# Shaping a nanobody against a YacL family protein

The target, a YacL family protein from Thalassotalea: MEYQFSHDTTSGNFRAKFNTEHQVFGQWLETEIGSNQANLSKVLKMLDGVAHTHQQDIKYVGHQYTLVLSNEDAIIALNASLEGEEMSENLAEQALEFDETESAMCGIDDFHQLMLAWANFLTK

The starting binder, a nanobody (VHH): QVQLQESGGGLVQPGGSLRLSCAASGTNSSVDSMGWYRQAPGKERELVASIYPGGILVYAESVEGRFTISRDNVKNTLYLQMNSLKPEDTAMYYCRDHSTFSWGQGTQVTVSS

The predicted pose of the binder on its target:
Amino acid sequence: MEYQFSHDTTSGNFRAKFNTEHQVFGQWLETEIGSNQANLSKVLKMLDGVAHTHQQDIKYVGHQYTLVLSNEDAIIALNASLEGEEMSENLAEQALEFDETESAMCGIDDFHQLMLAWANFLTK
Amino acid sequence: QVQLQESGGGLVQPGGSLRLSCAASGTNSSVDSMGWYRQAPGKERELVASIYPGGILVYAESVEGRFTISRDNVKNTLYLQMNSLKPEDTAMYYCRDHSTFSWGQGTQVTVSS
């Protein structure tokens, strides 16, 4: 998973550009998290909670995207693509059902690194 | 390469206090996020508290209001102040560097009357 962050000082927007396979992570970061500290803190708390447990997956349902975390994976999918469907315990199988414009998946440690990188980027 | 060394564990009575330290060395200078985890016998390792860039603090519900995480960037040391200790806080306590996935070797905390 490869990404680059930037701050568009003209619009005031924070940008996150990813490789094609993971572009949904960029859209989710920009639209659901941005520079909102409350949302960022909630995701970081979820990450700390799942990484070392056998508990069921934890969901963060945003306006356009849903994040699903397990102890192994992070999955983001468009809410529109999830209409009429149920999230299963097999997150990897769900990611394979959608194309790369509708969902993306990475390992939980890679997602944790992404969120750290975003948090650090926002302090600059 | 970050190396982590915990200290400050010990035996304490219920209601007592301890302060754990985690010295980070071998360093890439900017330890941007770290946390404390614990593992009791027969249980999985669990989050206790984390600190993140921008001053973001995360606590497990079971310790919120009793434990305080902090960091000294000059000494490159993470702290956990543990107050109002309970027998269920008995565990091996580990510090973790979230950016490198490094763990310390742990320090034992035992809360017993």

Residues are numbered sequentially along each chain, without an antibody numbering scheme. The site is largely helical. The binder's CDR2 loop lies across target L40, L44, D48 and L116, CDR3 reaches target D109, H112 and Q113, and the framework meets target H52.

Every structure and outcome here is computed, and no binding has been measured. Each mutant is built on and compared with the baseline, the best design so far.

## The centre of the site

Would the S33L, S50P, T100V mutant be preferred over the starting design? No, it is predicted to bind far worse, and the model cannot place it reliably. Binder S33 and T100 only graze the target, but S50 hydrogen-bonds to target D48. Proline cannot donate that bond, a plausible cause, though the three replacements cannot be separated.

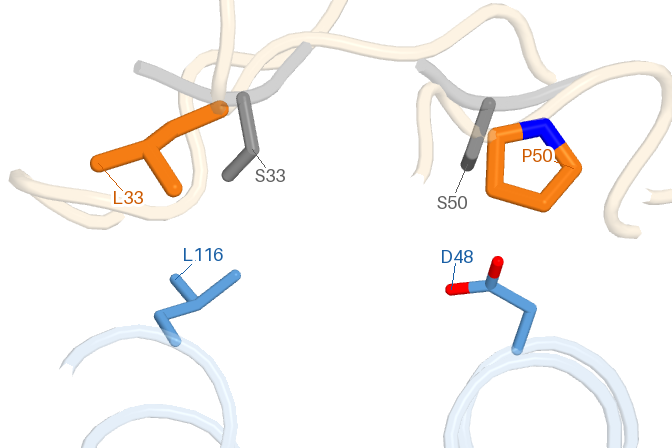
S33L and S50P laid onto the baseline pose near target D48 and L116, with old side chains gray, new ones orange and target residues blue. Throughout, dashed lines are the polar contacts of just the one model drawn; the text goes by what most predictions agree on, which may be fewer bonds.

Does the Y52H, H98Y mutant lose affinity? No, it gains predicted affinity and becomes the baseline. The binder's new H52 keeps the hydrogen bond to target D48 but gives up the one to H112. In CDR3, Y98 trades contact with target L116 for D48, stays against H112 and makes a backbone hydrogen bond to Q113. Binder Y37 also gains a bond to the D48 backbone. The longer side chain at 98 may compensate for the shorter one at 52.

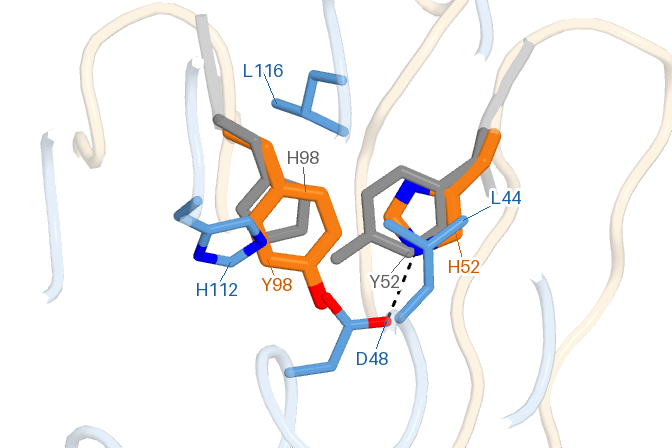
Y52H and H98Y with target L44, D48, H112 and L116.

## The tips of CDR2 and CDR3

How do G54D, I56W and R96I change binding? They erode it severely in the prediction, leaving no dependable pose. Binder G54 and R96 hardly reach the target, whereas I56 nestles against target L40, S41 and L44. Tryptophan may be too bulky there, but either charge change could also matter.

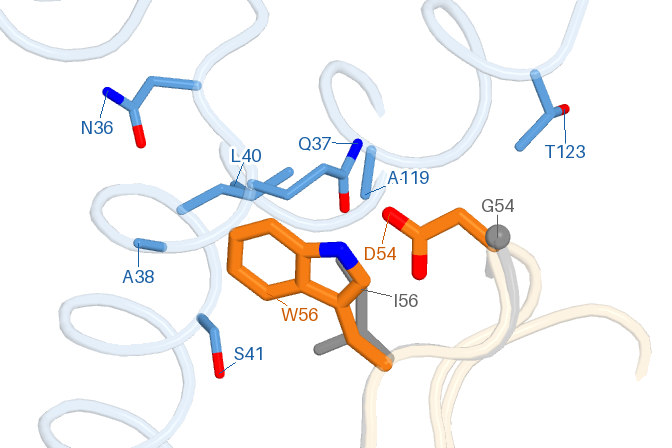
I56W and G54D laid onto the baseline pose near target Q37, L40, S41 and T123.

Do I56P and Y98R tighten or loosen the modelled complex? They loosen it greatly, and its arrangement becomes uncertain. Proline probably covers less of the target's L40 and L44 than isoleucine, while arginine removes the ring lying against target H112.

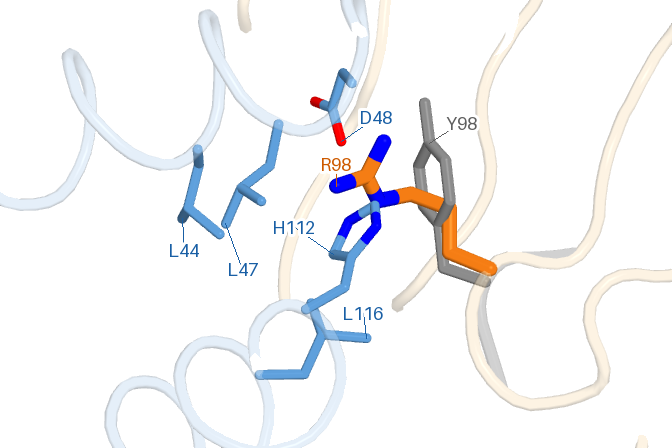
Y98R laid onto the baseline pose near target D48, H112 and L116.

Is the predicted effect of G54L with F101R enhancing, neutral or detrimental? It is enhancing, and this mutant becomes the baseline. Where glycine only brushed target T123, L54 reaches Q37, L122 and T123. Binder R101 gives up phenylalanine's contacts with target H112 and Q113 but forms a salt bridge with D109. Contact with target L116 passes from binder H52 to Y98. Added nonpolar surface and charge pairing could both contribute.

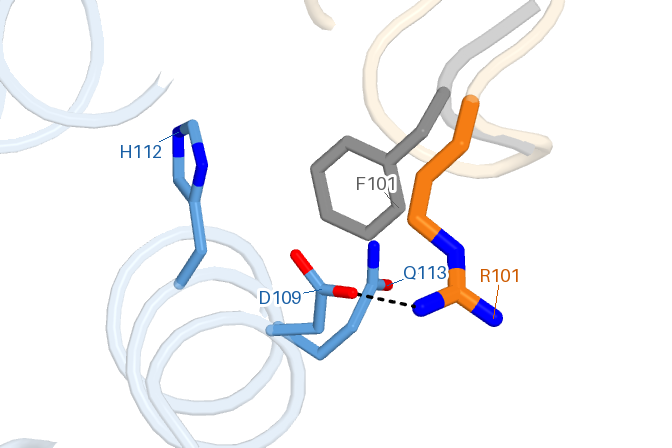
F101R with target D109, H112 and Q113.

## Around target D48 and Q113

Would the H52Y, V58S, S99R mutant be preferred over the baseline? Yes, it is predicted to bind better, and it takes over as the baseline. The restored Y52 hydrogen-bonds to target D48 and H112 and lies against L44 and L116. Binder S58 exchanges valine's contact with target K45 for a hydrogen bond to D48, and S33 settles against L116.

There are costs: position 99 loses its backbone bond to target Q113, binder Y37 loses its bond to D48, and Y98 withdraws from D48 and L116. The likely benefit is the cluster of hydroxyls, from binder S50, Y52 and S58, around the target's D48 carboxylate.

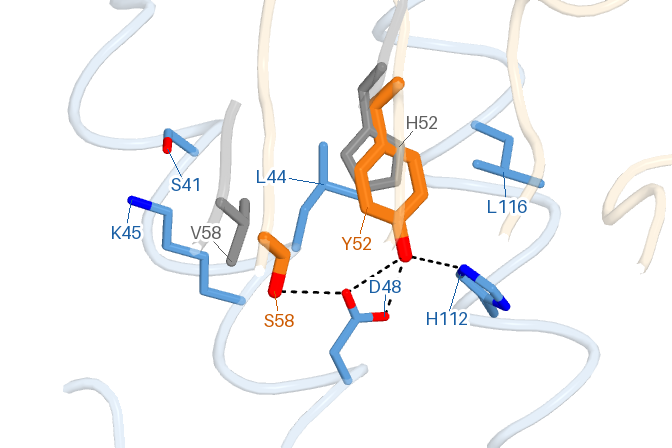
H52Y and V58S with target L44, K45, D48, H112 and L116.

Does the S33L, S58D mutant lose affinity? Yes, predicted affinity falls steeply and no convincing pose emerges. Aspartate replaces a hydrogen-bond donor to target D48 with a like charge, which should repel it. Leucine at 33 may also crowd target L116.

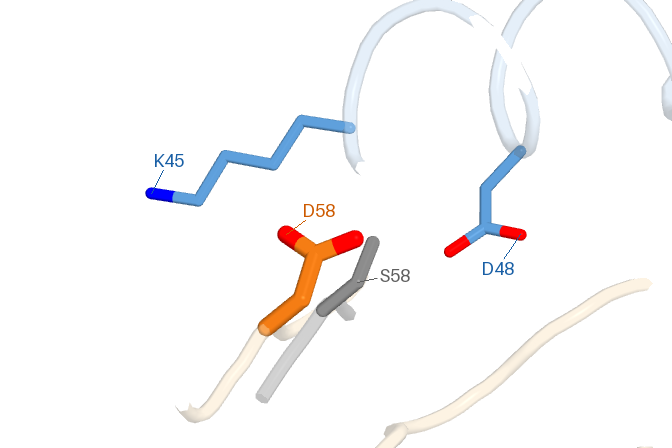
S58D with target K45 and D48.

How do R99V and R101S change binding? They leave predicted binding about as it is, so the baseline stays. Like arginine, V99 only skims target Q113 and L116. Binder S101 loses the contact with target D109, and framework E44 loses its hydrogen bond to target H54. Neither arginine appears essential.

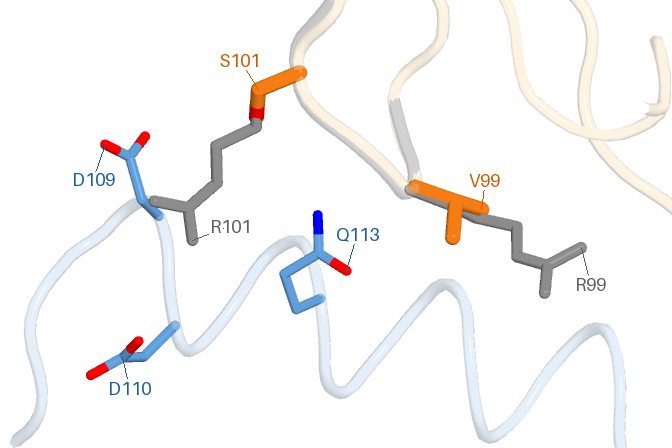
R101S and R99V with target D109, D110 and Q113.

Do S50K and S58W tighten or loosen the modelled complex? They loosen it drastically, with no trustworthy pose. Both serines hydrogen-bond to target D48. Lysine could in principle pair with that acid, but these much larger side chains probably lack room.

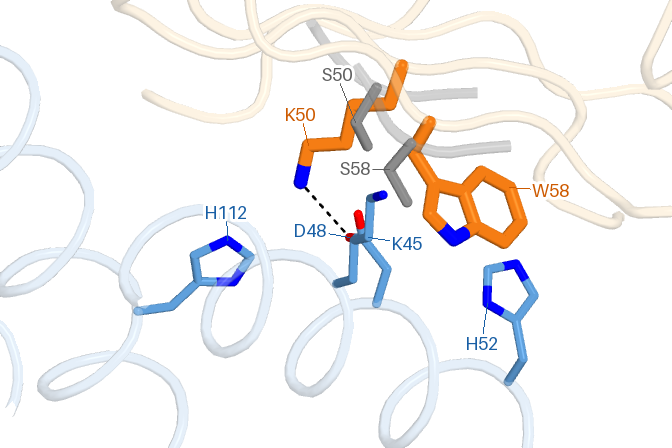
S58W and S50K with target K45, D48, H52 and H112.

Is the predicted effect of L57I with R99Q enhancing, neutral or detrimental? It is roughly neutral, and the baseline is kept. Binder position 57 still only grazes target K45, and Q99 adds a faint touch on N120 to those on Q113 and L116. Both positions seem peripheral. The bond from binder E44 to target H54 again disappears at no evident cost.

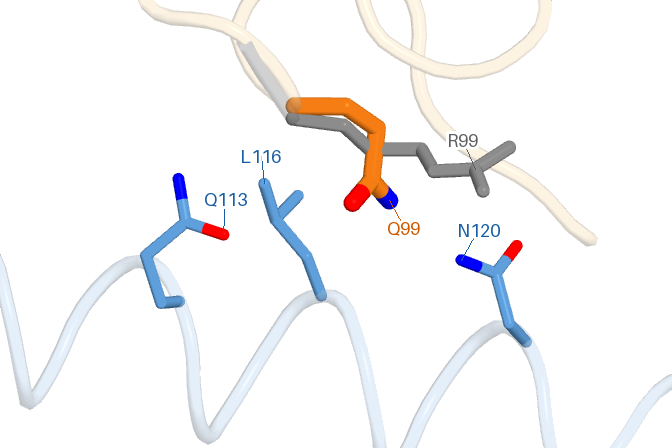
R99Q with target Q113, L116 and N120.

## Along the CDR2 face

Would the Y52D, L57F, S58A mutant be preferred over the baseline? No, it is expected to bind far worse, and its placement is unreliable. Position 57 contributes little contact, but the other replacements remove hydroxyls that bond to target D48. Aspartate also puts negative charge beside that acid and takes away the ring against target L44 and L116.

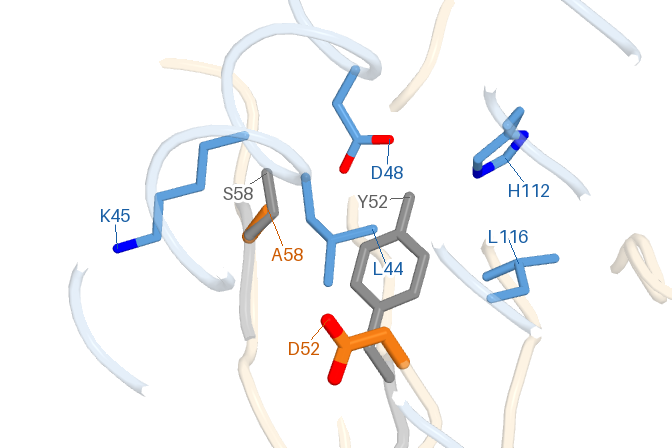
Y52D and S58A laid onto the baseline pose near target L44, D48, H112 and L116.

Does the L54F, I56S, R101Q mutant lose affinity? Yes, the predicted loss is large, although a pose remains. Binder F54 adds contacts with target L40 and A119, while S56 hydrogen-bonds to S41 but lets go of L40 and L44. Binder Q101 leaves target D109, S33 leaves L116, and E44 loses its bond to H54. Since losing the D109 contact was tolerated earlier, the missing nonpolar bulk at 56 is a leading suspect.

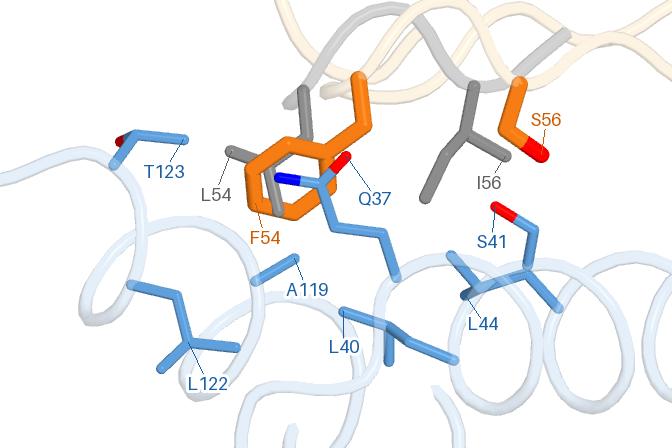
L54F and I56S with target Q37, L40, S41, L44, A119 and L122.

How do S33L and S58P change binding? They erode predicted binding badly, and the model settles on no clear pose. Proline removes the hydrogen bond to target D48 and may distort the binder's backbone. S33L, beside target L116, has fared poorly in each combination so far, so it may share the blame.

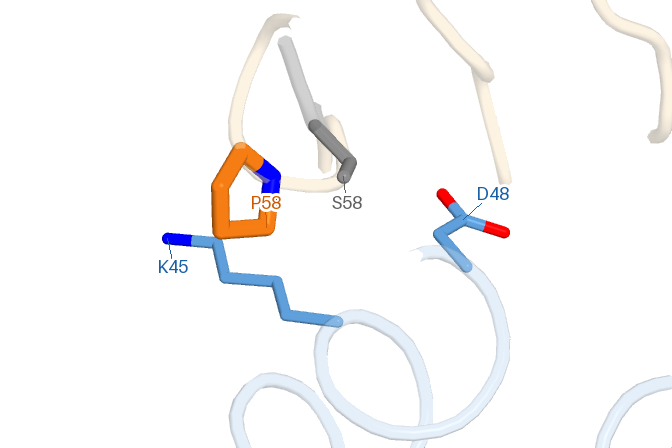
S58P laid onto the baseline pose near target K45 and D48.

## The binder's tyrosines and their neighbours

Do S50G, Y52L and Y98G tighten or loosen the modelled complex? They loosen it so much that no pose is credible. Leucine keeps some nonpolar character at 52, but the mutant lacks the hydroxyls of S50 and Y52 that bond to target D48, as well as the Y98 ring against H112.

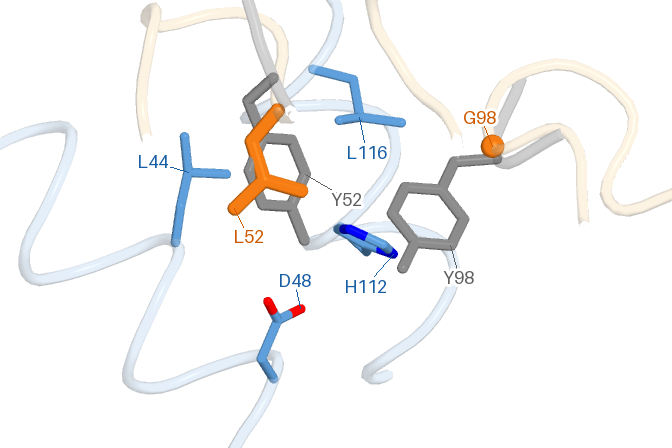
Y52L and Y98G laid onto the baseline pose near target L44, D48, H112 and L116.

Is the predicted effect of Y52M with Y98T enhancing, neutral or detrimental? It is strongly detrimental, with no well-defined complex. Methionine could suit target L44 and L116, but cannot reproduce tyrosine's hydrogen bonds to D48 and H112. Threonine is probably too short to replace the ring at 98.

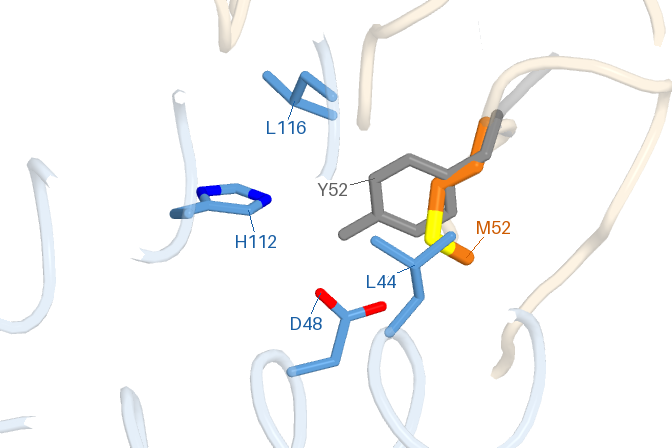
Y52M laid onto the baseline pose near target L44, D48, H112 and L116.

Would the Y52N, Y98H mutant be preferred over the baseline? No, its computed binding is far poorer and its pose doubtful. Histidine at 98 lay against target H112 in the starting design, which points suspicion at asparagine. It can donate hydrogen bonds, but lacks the ring that both tyrosine and histidine at 52 set against target L44.

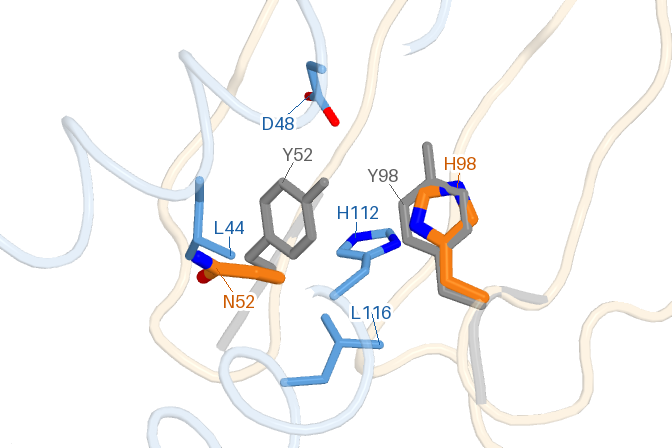
Y52N and Y98H laid onto the baseline pose near target L44, D48, H112 and L116.

Does the P53D, S58G, Y98W mutant lose affinity? Yes, it loses a great deal in the prediction and cannot be positioned with confidence. Aspartate replaces the proline resting on target A119 and N120, glycine removes a bond to D48, and tryptophan enlarges the ring beside H112. Any of these could be responsible.

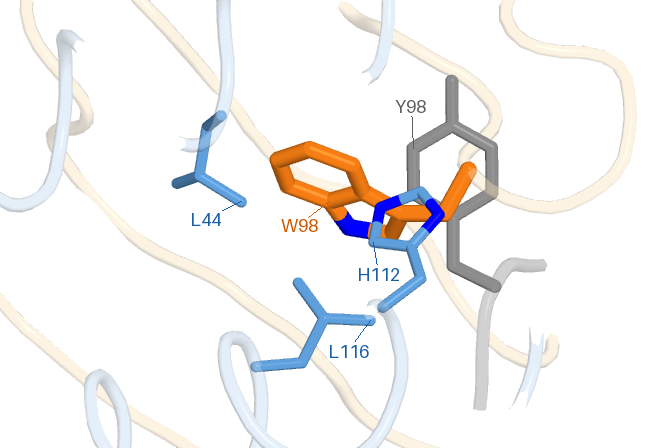
Y98W with target L44, H112 and L116.

How do S50T and Y52S change binding? They sharply erode predicted binding, leaving the pose unresolved. Both positions keep a hydroxyl, so that group alone seems insufficient. Serine probably cannot span target D48 and H112 or cover L44 and L116, and threonine's extra methyl may crowd D48.

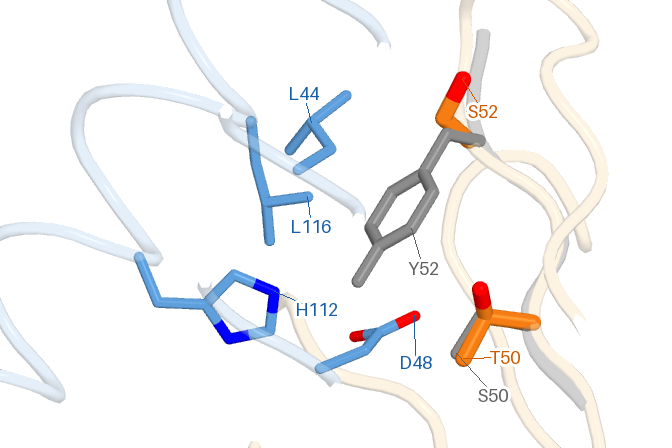
Y52S and S50T laid onto the baseline pose near target L44, D48, H112 and L116.

## The flanks of the site

Do I56T and R101H tighten or loosen the modelled complex? They loosen it greatly, though a pose persists. Binder T56 hydrogen-bonds to target S41 and touches L44 and K45, but loses L40. Binder H101 leaves target D109 and only brushes Q113. Elsewhere, E44 loses its bond to target H54, while Y52 and S58 gain contact with H112 and D48 respectively. As with serine, a polar bond at 56 seems a poor exchange for isoleucine's nonpolar fit, though this replacement is not isolated.

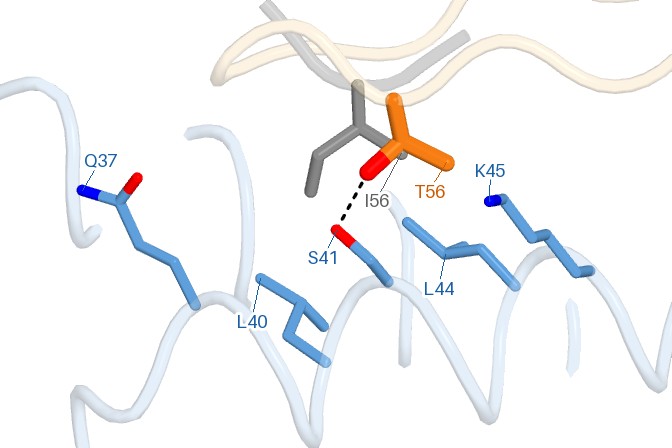
I56T with target Q37, L40, S41, L44 and K45.

## The whole interface

The best design is the baseline established by H52Y, V58S and S99R. It differs from the start by G54L, V58S, H98Y, S99R and F101R, has a confidently modelled interface, and is predicted to bind far better.

Its sequence: QVQLQESGGGLVQPGGSLRLSCAASGTNSSVDSMGWYRQAPGKERELVASIYPLGILSYAESVEGRFTISRDNVKNTLYLQMNSLKPEDTAMYYCRDYRTRSWGQGTQVTVSS

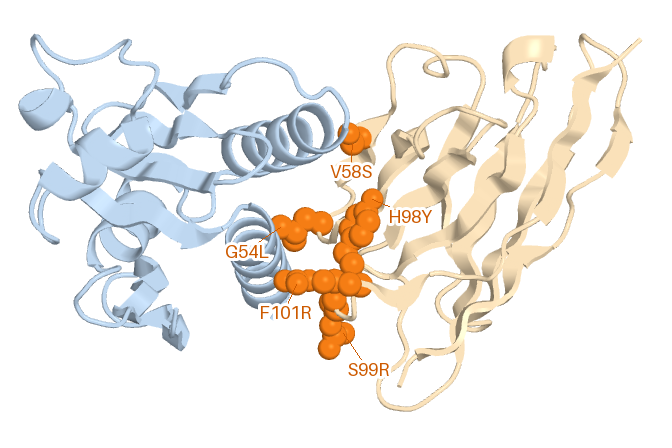
The final complex, with the target pale blue, the binder pale orange and side chains that differ from the start as orange spheres.

Because every mutant combines replacements, preferences at single positions remain inferences. At the centre, the predictions favor small hydrogen-bond donors facing target D48, namely serines at binder 50 and 58. They favor a hydrogen-bonding ring at 52, with tyrosine bridging D48 and H112 while covering L44 and L116, and another tyrosine at 98 against H112.

Around this core, they favor isoleucine at 56 against target L40 and L44, leucine at 54 against Q37, L122 and T123, proline at 53 against A119 and N120, and serine at 33 beside L116. Binder positions 57, 99 and 101 tolerate some change, although arginine at 101 complements target D109.

The predictions disfavor acidic, bulky or proline side chains next to target D48, loss of the ring at binder 52, leucine at 33, and small polar residues in place of I56.